# Tuning an antibody against a helix-turn-helix protein

The target is a small helix-turn-helix protein from Flavobacteriaceae, possibly one domain of a longer chain. The binding site spans helices and loops and is rich in charged and polar side chains.

Target sequence: MLTKSEENKILTELGKRVRELREQKNVTQYNLATDAEISKNQVGRLERGEYKVSIITLVKLGKALDVDFREFFKYL

The binder is an antibody Fv, which starts as: VH: QVQLVQSGAEVKKPGASVKVSCKAFGYSITDHTTHWVRQAPGQGLEWVGWIFRNRGRTRYAQKFQGRVTMTRDTSISTAYMELSRLRSDDTAVYYCARERPSSLNILDSWGQGTMVTVSS VL: DIQMTQSPSSVSASVGDRVTIACQASQYIFDNLNWYQQRPGKAPQLLIYAATNLESGVPSRFSGSGSGTDFTLTINSLQPEDFATYYCQQGRLNPVTFGGGTKLEIK

The two are predicted to dock like this:
Amino acid sequence: MLTKSEENKILTELGKRVRELREQKNVTQYNLATDAEISKNQVGRLERGEYKVSIITLVKLGKALDVDFREFFKYL
Amino acid sequence: QVQLVQSGAEVKKPGASVKVSCKAFGYSITDHTTHWVRQAPGQGLEWVGWIFRNRGRTRYAQKFQGRVTMTRDTSISTAYMELSRLRSDDTAVYYCARERPSSLNILDSWGQGTMVTVSS
Amino acid sequence: DIQMTQSPSSVSASVGDRVTIACQASQYIFDNLNWYQQRPGKAPQLLIYAATNLESGVPSRFSGSGSGTDFTLTINSLQPEDFATYYCQQGRLNPVTFGGGTKLEIK
């Protein structure tokens, strides 16, 4: 059973990884949101671990950042 | 066949600028981030920067910030690096290299290099 | 910036020998380590990516190992065409950085 604490840790680590990859590609949250077809607020919440992101959204983020979306999980 | 073909050797005086071209064959430059890497004679490899596949965003190594501009012309599948205010220690072979798509800085194909000589 | 330290800076070896080249990152880079071969007068060529994966067309006598901060390139049974300079490169963070190179020479 996944606890709330475990869930929050997963989302936090995922968000840190998304932010790292975005910053590496020199992409603003606004640019990422535009390219991934989600709102800037959703990108911000995702990076802070405050958003239960769908797999499809992660694929869109990966395409926008030119990374395989599995990179978001590679070090979890 | 993937190939990057660079412009020919350049000889410049200190204070001048140089613009090196890198024409891509067998792929579209909008599908790959293009990196520029230089190698001074007898020395190792030094990263200059990249131009990102999406929208042509750029990132430059700090030491080149303010002196380098990376651009591209997607209609002719060509990337460019311009380095200004040249100094003798800018003498090097300048390589373009493409980044493997969906990767992190994996440079899977390289141009033949362009020698830039800066002599006083 | 992540500094990449290669050792040795040069090595002399004979055809048929086994050679090991070390590369150390100043920060944790997971498996984001690539190896390049540069023959004299030529551009670098990708040899190994993500620490352990052979690029297409690279002979199986080449292998990569390691993760985190300590990485190794191994060449088994050296061939004449393997005498070149080898560079490691981290891909985790900008600026992209290379090791200082290891020149492999004929003994």

Binding is judged here from predicted structures, so every structure and outcome is computed, not measured. Binder residues carry the label VH or VL and are numbered sequentially along each chain; unlabelled residues are the target's. Each design is compared with the working design, the best so far.

## 1. Aspartate in CDR-H3

Q: What comes of swapping VH serine 102 to aspartate?

A: The predicted effect is negative. The backbone hydrogen bonds to the target's Asp66 and Asp68 survive, as does contact with Val67. But the new carboxylate lies against Asp68 and near Asp66, so repulsion is the likely cost. The starting sequence remains the working design.

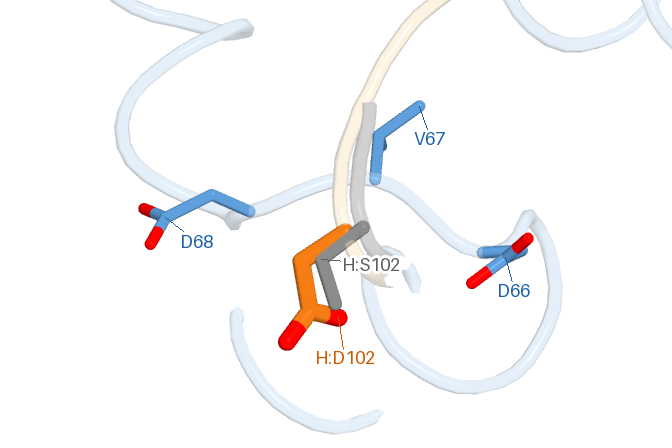
VH serine 102 (gray) to aspartate (orange), with the target's Asp66, Val67 and Asp68 in blue. Throughout, dashed lines are the polar contacts of just the one model drawn; a bond that most other predictions lack is treated as absent in the text.

## 2. Methionine and asparagine

Q: How about VH serine 103 to methionine with VL aspartate 31 to asparagine?

A: This pair has a negative predicted effect and is dropped. In CDR-H3, VH Met103 loses serine's backbone hydrogen bond to Lys25 and only grazes Asp66. In CDR-L1, VL Asn31 trades a salt bridge with Lys74 for a hydrogen bond and lets go of Tyr75. Either swap could be responsible.

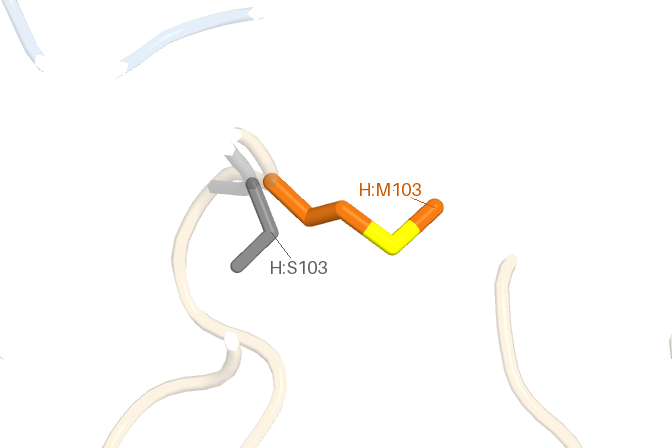
VH serine 103 to methionine, with no target residue near enough to draw.

## 3. Tyrosine and leucine

Q: What happens with VH arginine 53 to tyrosine and VL phenylalanine 30 to leucine?

A: The effect is predicted to be negative, so neither stays. VH Tyr53, in CDR-H2, still touches Asp66 but cannot form arginine's salt bridge. VL Leu30 keeps contact with Tyr75 and adds Lys74. Other VL residues also reach Tyr75, but these gains apparently fail to offset the losses, which include CDR-H3 contacts with Val67 and Lys25.

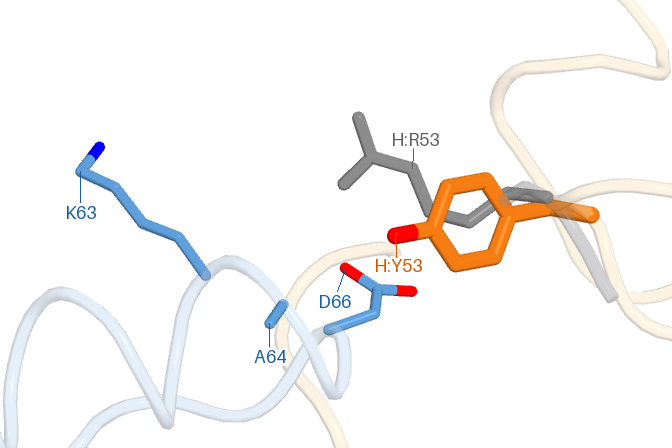
VH arginine 53 to tyrosine, beside Lys63, Ala64 and Asp66.

## 4. Tryptophan in CDR-H3

Q: What does VH leucine 104 to tryptophan do?

A: Its predicted effect is strongly negative. Leucine rests against Leu21, a hydrophobic spot on a target helix. With tryptophan, the complex cannot be modelled reliably, so there are no new contacts to read. The double ring may simply be too big, and leucine stays.

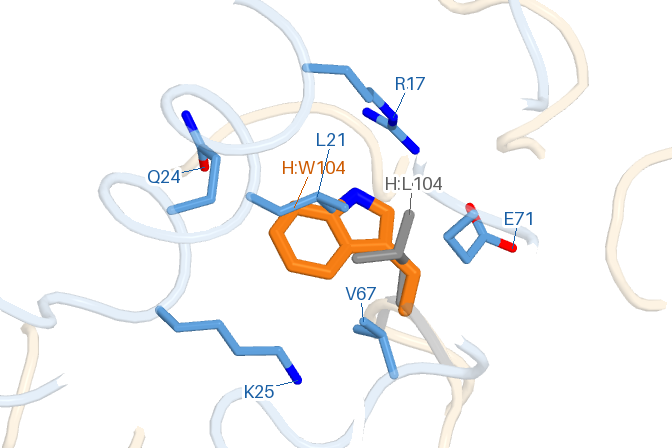
VH leucine 104 to tryptophan, with Arg17, Leu21, Gln24, Lys25, Val67 and Glu71.

## 5. Histidine and glycine

Q: And VH arginine 55 to histidine with VH serine 102 to glycine?

A: The predicted effect is about neutral. VH His55, in CDR-H2, merely brushes Asp35, where arginine forms a salt bridge. VH Gly102 leaves Val67 but keeps the bonds to Asp66 and Asp68, which need no side chain. VH Ser103 loses its bond to Lys25. The contacts do not explain why these losses cost so little. Neither swap is kept.

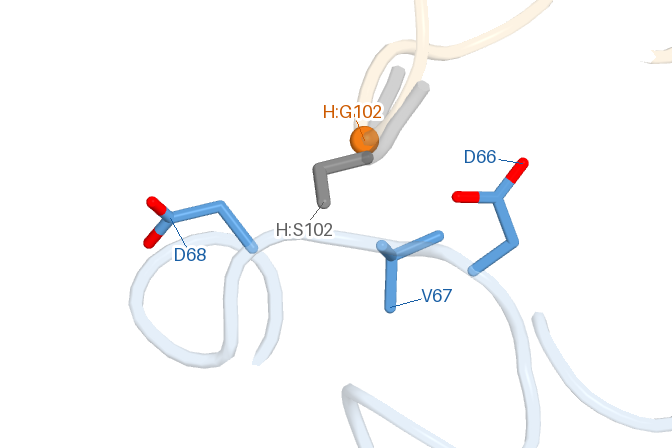
VH serine 102 to glycine, next to Asp66, Val67 and Asp68.

## 6. Threonine in CDR-H2

Q: What follows from VH arginine 57 to threonine?

A: The predicted effect is positive. Arginine lies against Asn31, whereas the shorter threonine only skims Lys25 and Asn26. Meanwhile, VH Arg55 takes up contact with Asn31, and VH Phe52 reaches Val27. Removing a long side chain may let its neighbours settle against the target. This becomes the working design.

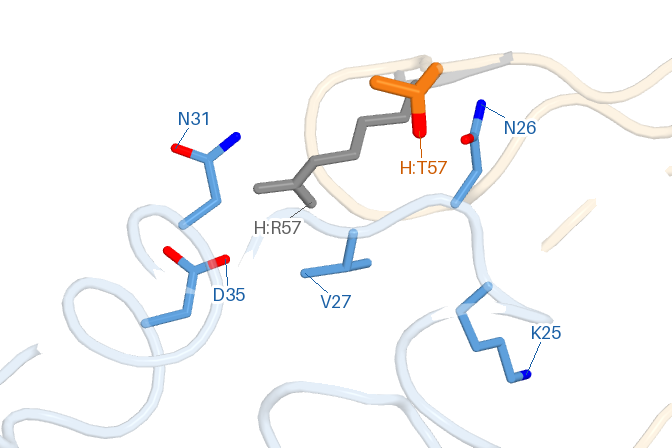
VH arginine 57 to threonine, with Lys25, Asn26, Val27, Asn31 and Asp35.

## 7. Glutamine and lysine

Q: How about VH tryptophan 50 to glutamine with VH arginine 53 to lysine?

A: Together, these CDR-H2 swaps have a positive predicted effect. VH Gln50 gives up tryptophan's contact with Lys25 and finds no lasting partner, while VH Lys53 preserves the salt bridge to Asp66. VH Glu99 is no longer close to the like-charged Asp66, VH Arg59 leans on Asn26, and VL Asn32 bonds to Glu71. Eased repulsion may help, though neither swap can be credited alone. Both join VH Thr57 in the working design.

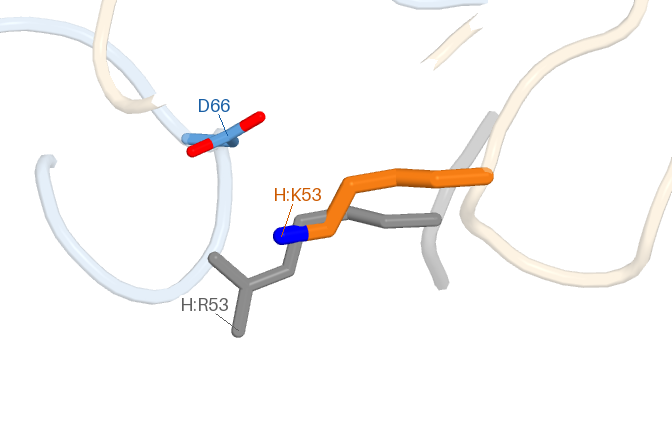
VH arginine 53 to lysine, beside Asp66.

## 8. Tryptophan and glutamine

Q: What about VH glutamine 50 back to tryptophan, plus VH glutamate 99 to glutamine?

A: A strongly negative effect is predicted, and both are discarded. VH Trp50 lies against Lys25 and Asn26. In CDR-H3, VH Gln99 exchanges the salt bridge with Lys25 for a hydrogen bond to Asp66, and VH Lys53 loses its own bridge to Asp66. Lost charge pairing is a plausible cause, but the returning ring may contribute.

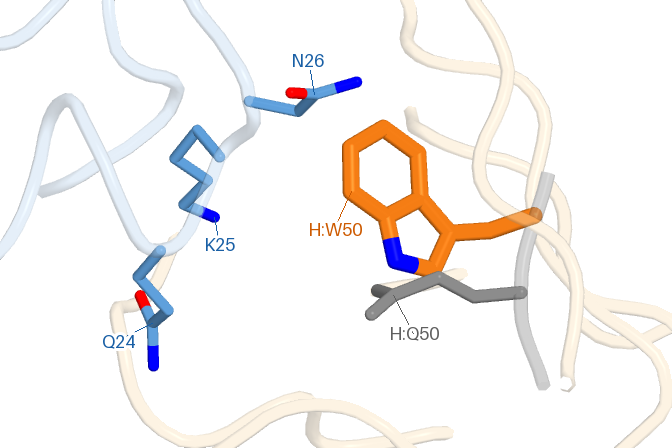
VH glutamine 50 to tryptophan, near Gln24, Lys25 and Asn26.

## 9. Glutamine and tyrosine

Q: How do VH arginine 55 to glutamine and VL leucine 93 to tyrosine fare?

A: Their predicted effect is strongly negative. VH Gln55 loses the Asp35 salt bridge and hardly reaches Asn31. In CDR-L3, leucine sits against Glu20 and Gln24, which VL Tyr93 only grazes. Design 5 tolerates losing the same bridge, so a poorly fitting tyrosine is a reasonable suspect, though the backgrounds differ. The working design stands.

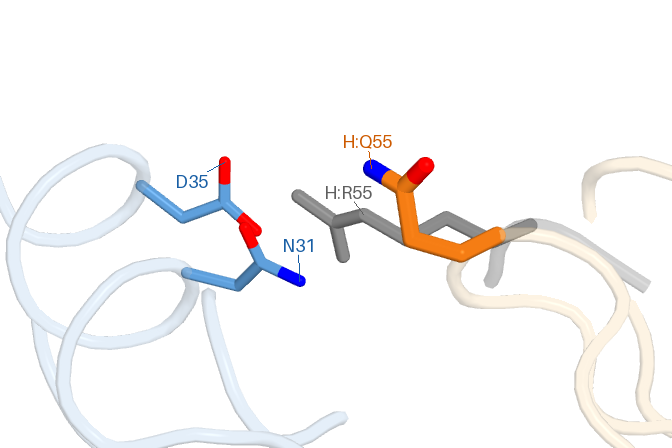
VH arginine 55 to glutamine, with Asn31 and Asp35.

## 10. Asparagine and threonine

Q: What comes of VH phenylalanine 52 to asparagine with VL leucine 93 to threonine?

A: The predicted effect is sharply negative, and neither is kept. In CDR-H2, the ring covering Lys25 and Asn26 gives way to a hydrogen bond with the Lys25 backbone. VL Thr93 holds Gln24 but loses Glu20, and VH Glu99 again approaches Asp66. Even this polar site seems to reward hydrophobic side chains, which can lie along the carbon stems of its residues.

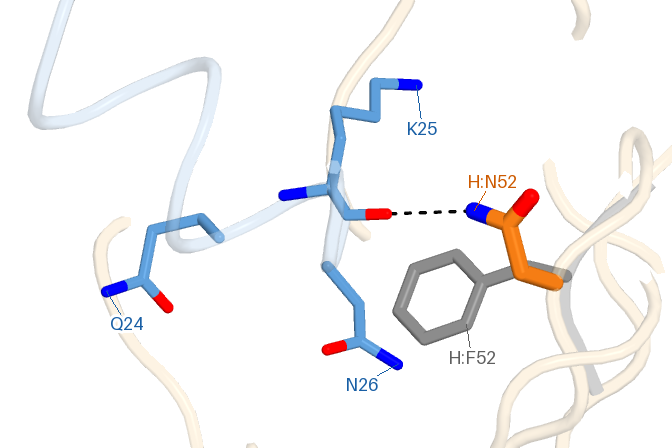
VH phenylalanine 52 to asparagine, beside Gln24, Lys25 and Asn26.

## 11. Phenylalanine and lysine

Q: What happens with VH serine 103 to phenylalanine and VL arginine 92 to lysine?

A: The pair is strongly negative in its predicted effect and is dropped. In the working design, the VH Ser103 backbone bonds to Lys25 and Asp66, while VL Arg92 in CDR-L3 pairs with Glu20. The variant has no trustworthy placement on the target. A bulky ring could disturb CDR-H3, or lysine could fall short of Glu20, but both ideas are guesses.

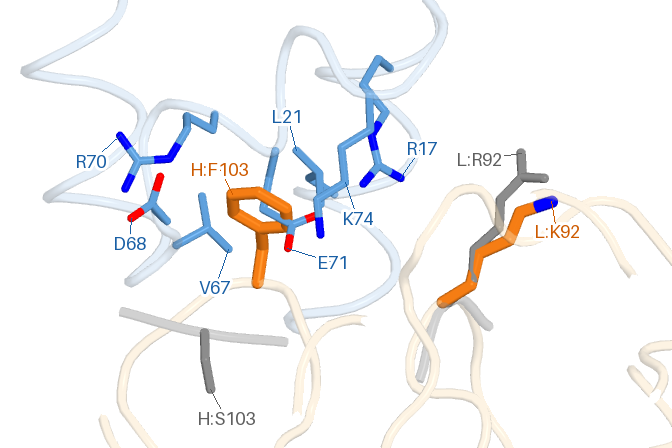
VH serine 103 to phenylalanine and VL arginine 92 to lysine, overlaid on the working design's pose near Arg17, Leu21, Val67, Asp68 and Glu71.

## 12. Phenylalanine in CDR-H2

Q: What does VH lysine 53 to phenylalanine do?

A: Here the predicted effect is negative. Lysine touches Asp66 and pairs with its charge, whereas phenylalanine makes no lasting contact. VH His32 picks up Asp66, but VL contacts with Lys74, Glu71 and Glu20 fall away. A flexible, basic side chain seems to suit this acidic spot better than a ring, and lysine stays.

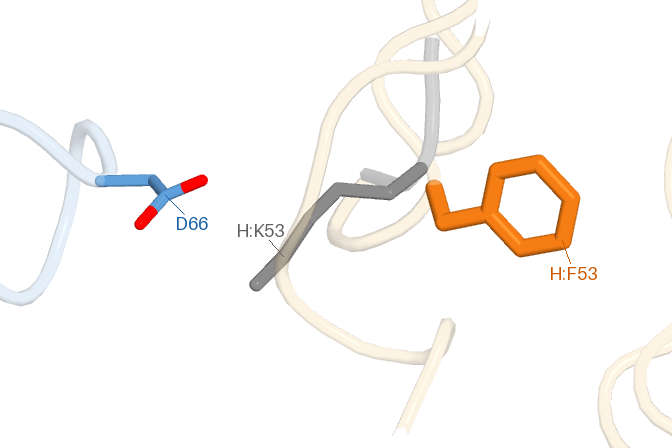
VH lysine 53 to phenylalanine, with Asp66.

## 13. Glycine in CDR-H2

Q: How about VH arginine 59 to glycine?

A: Essentially no effect is predicted. Arginine hydrogen-bonds to Asn26 and to the backbone of Glu23 and Gln24, and glycine loses all of this. The contacts alone do not explain the result; perhaps those bonds only just repay the cost of immobilizing arginine and stripping away its water. The working design is unchanged.

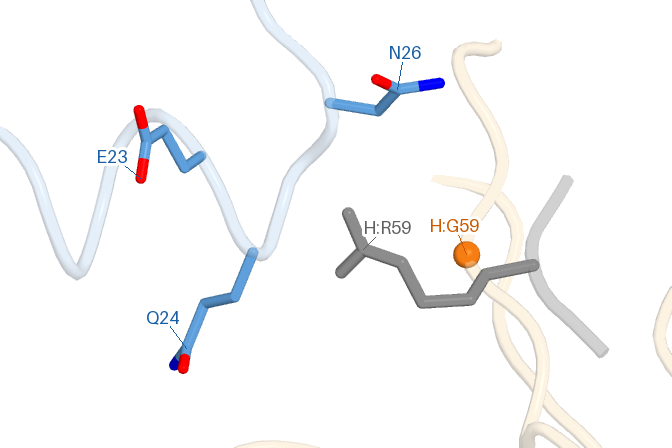
VH arginine 59 to glycine, near Glu23, Gln24 and Asn26.

## 14. Valine in CDR-H3

Q: What follows from VH serine 102 to valine?

A: The swap is roughly neutral in predicted effect and is not adopted. Valine keeps the backbone bond to Asp66 and rests against Asp68 instead of bonding to it. VH Lys53 also loses its salt bridge, which suggests that this bridge alone does not account for design 12.

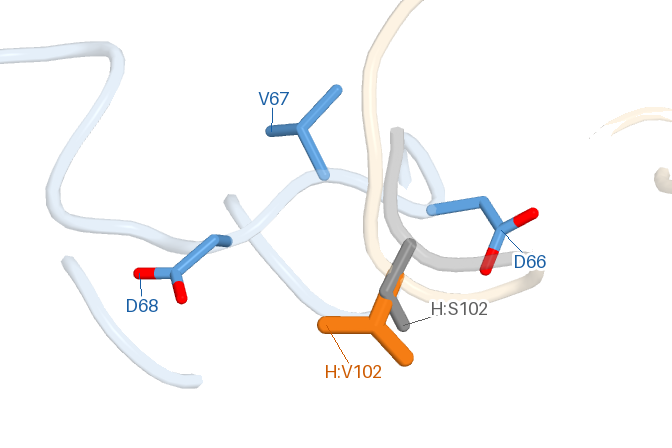
VH serine 102 to valine, beside Asp66, Val67 and Asp68.

## 15. Alanine and serine

Q: And VH serine 102 to alanine with VL arginine 92 to serine?

A: The predicted effect is negative, so neither is carried forward. VH Ala102 retains the backbone bonds and touches Val67. VL Ser92 escapes the like charge of Arg17 but forfeits the Glu20 salt bridge, only brushing Gln24. Since glycine and valine appear tolerated at VH 102, the VL swap is the likelier cause, though it is not tested alone.

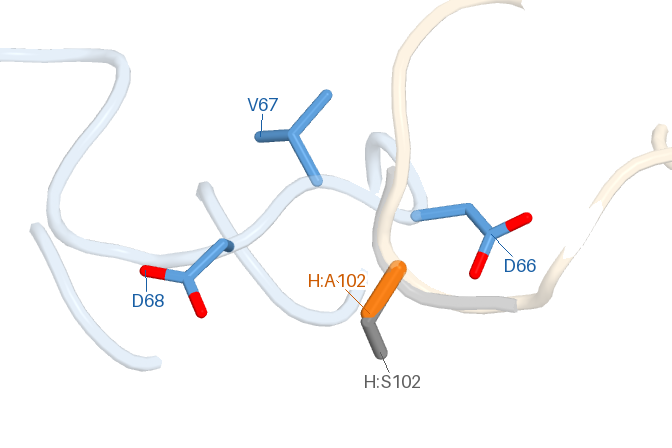
VH serine 102 to alanine, with Asp66, Val67 and Asp68.

## 16. Phenylalanine and glutamine

Q: What about VH lysine 53 to phenylalanine together with VH glutamate 99 to glutamine?

A: This combination has a strongly negative predicted effect and is discarded. VH Phe53 lies against Ala64 and Asp66 without a salt bridge, and VH Gln99 loses the bridge to Lys25, scarcely reaching it. Phenylalanine alone costs less in design 12, so the extra penalty points to removing the charge at VH 99.

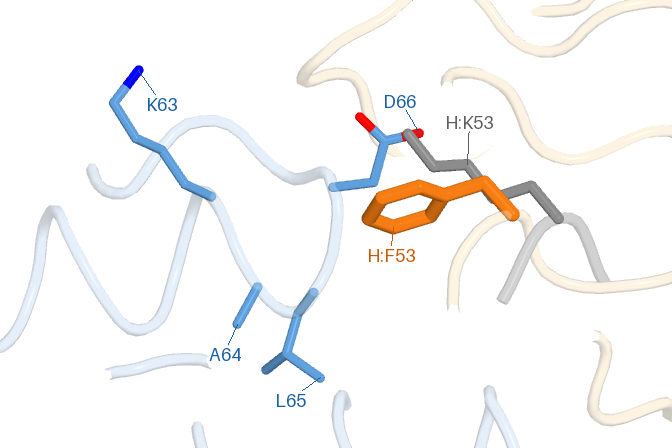
VH lysine 53 to phenylalanine, near Lys63, Ala64, Leu65 and Asp66.

## What the target wants

The best overall is design 7, which carries VH tryptophan 50 to glutamine, VH arginine 53 to lysine and VH arginine 57 to threonine. Against the start, the predicted effect is strongly positive, and the interface is modelled with confidence.

Final sequence: VH: QVQLVQSGAEVKKPGASVKVSCKAFGYSITDHTTHWVRQAPGQGLEWVGQIFKNRGTTRYAQKFQGRVTMTRDTSISTAYMELSRLRSDDTAVYYCARERPSSLNILDSWGQGTMVTVSS VL: DIQMTQSPSSVSASVGDRVTIACQASQYIFDNLNWYQQRPGKAPQLLIYAATNLESGVPSRFSGSGSGTDFTLTINSLQPEDFATYYCQQGRLNPVTFGGGTKLEIK

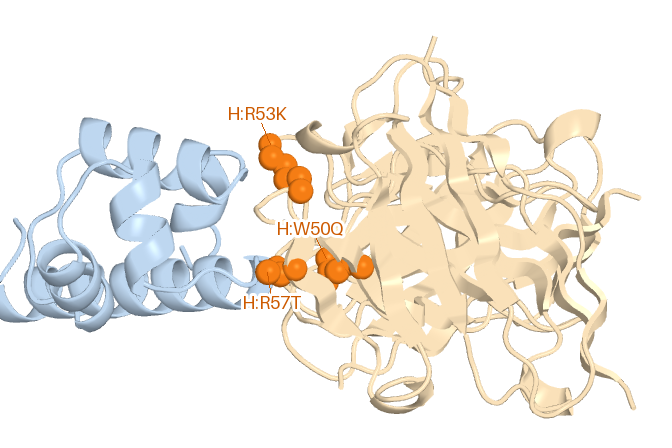
The whole final complex, with the target pale blue, the binder pale orange and the side chains that differ from the start as orange spheres.

The predictions favor matched charges, most clearly glutamate at VH 99 facing Lys25 and a basic residue at VH 53 near Asp66. Paired swaps also suggest keeping VL Arg92 for Glu20 and VL Asp31 for Lys74.

They favor well-fitted hydrophobic side chains too: VH Leu104, which ends up against Lys25, and, less certainly, VH Phe52 over Lys25 and Asn26 and VL Leu93 along Glu20 and Gln24. Compact threonine suits VH 57, where it bonds to Asn26 in the final complex, and glutamine at VH 50 does well alongside VH Lys53.

VH 102 and VH 103 work mainly through their backbones. The first accepts several small, uncharged residues, while the second seems best left as serine. VH Arg59 appears dispensable despite its hydrogen bonds.

The predictions argue against an acid at VH 102, aromatic rings at VH 53, extra bulk at VH 103 or VH 104, and neutralizing VH Glu99.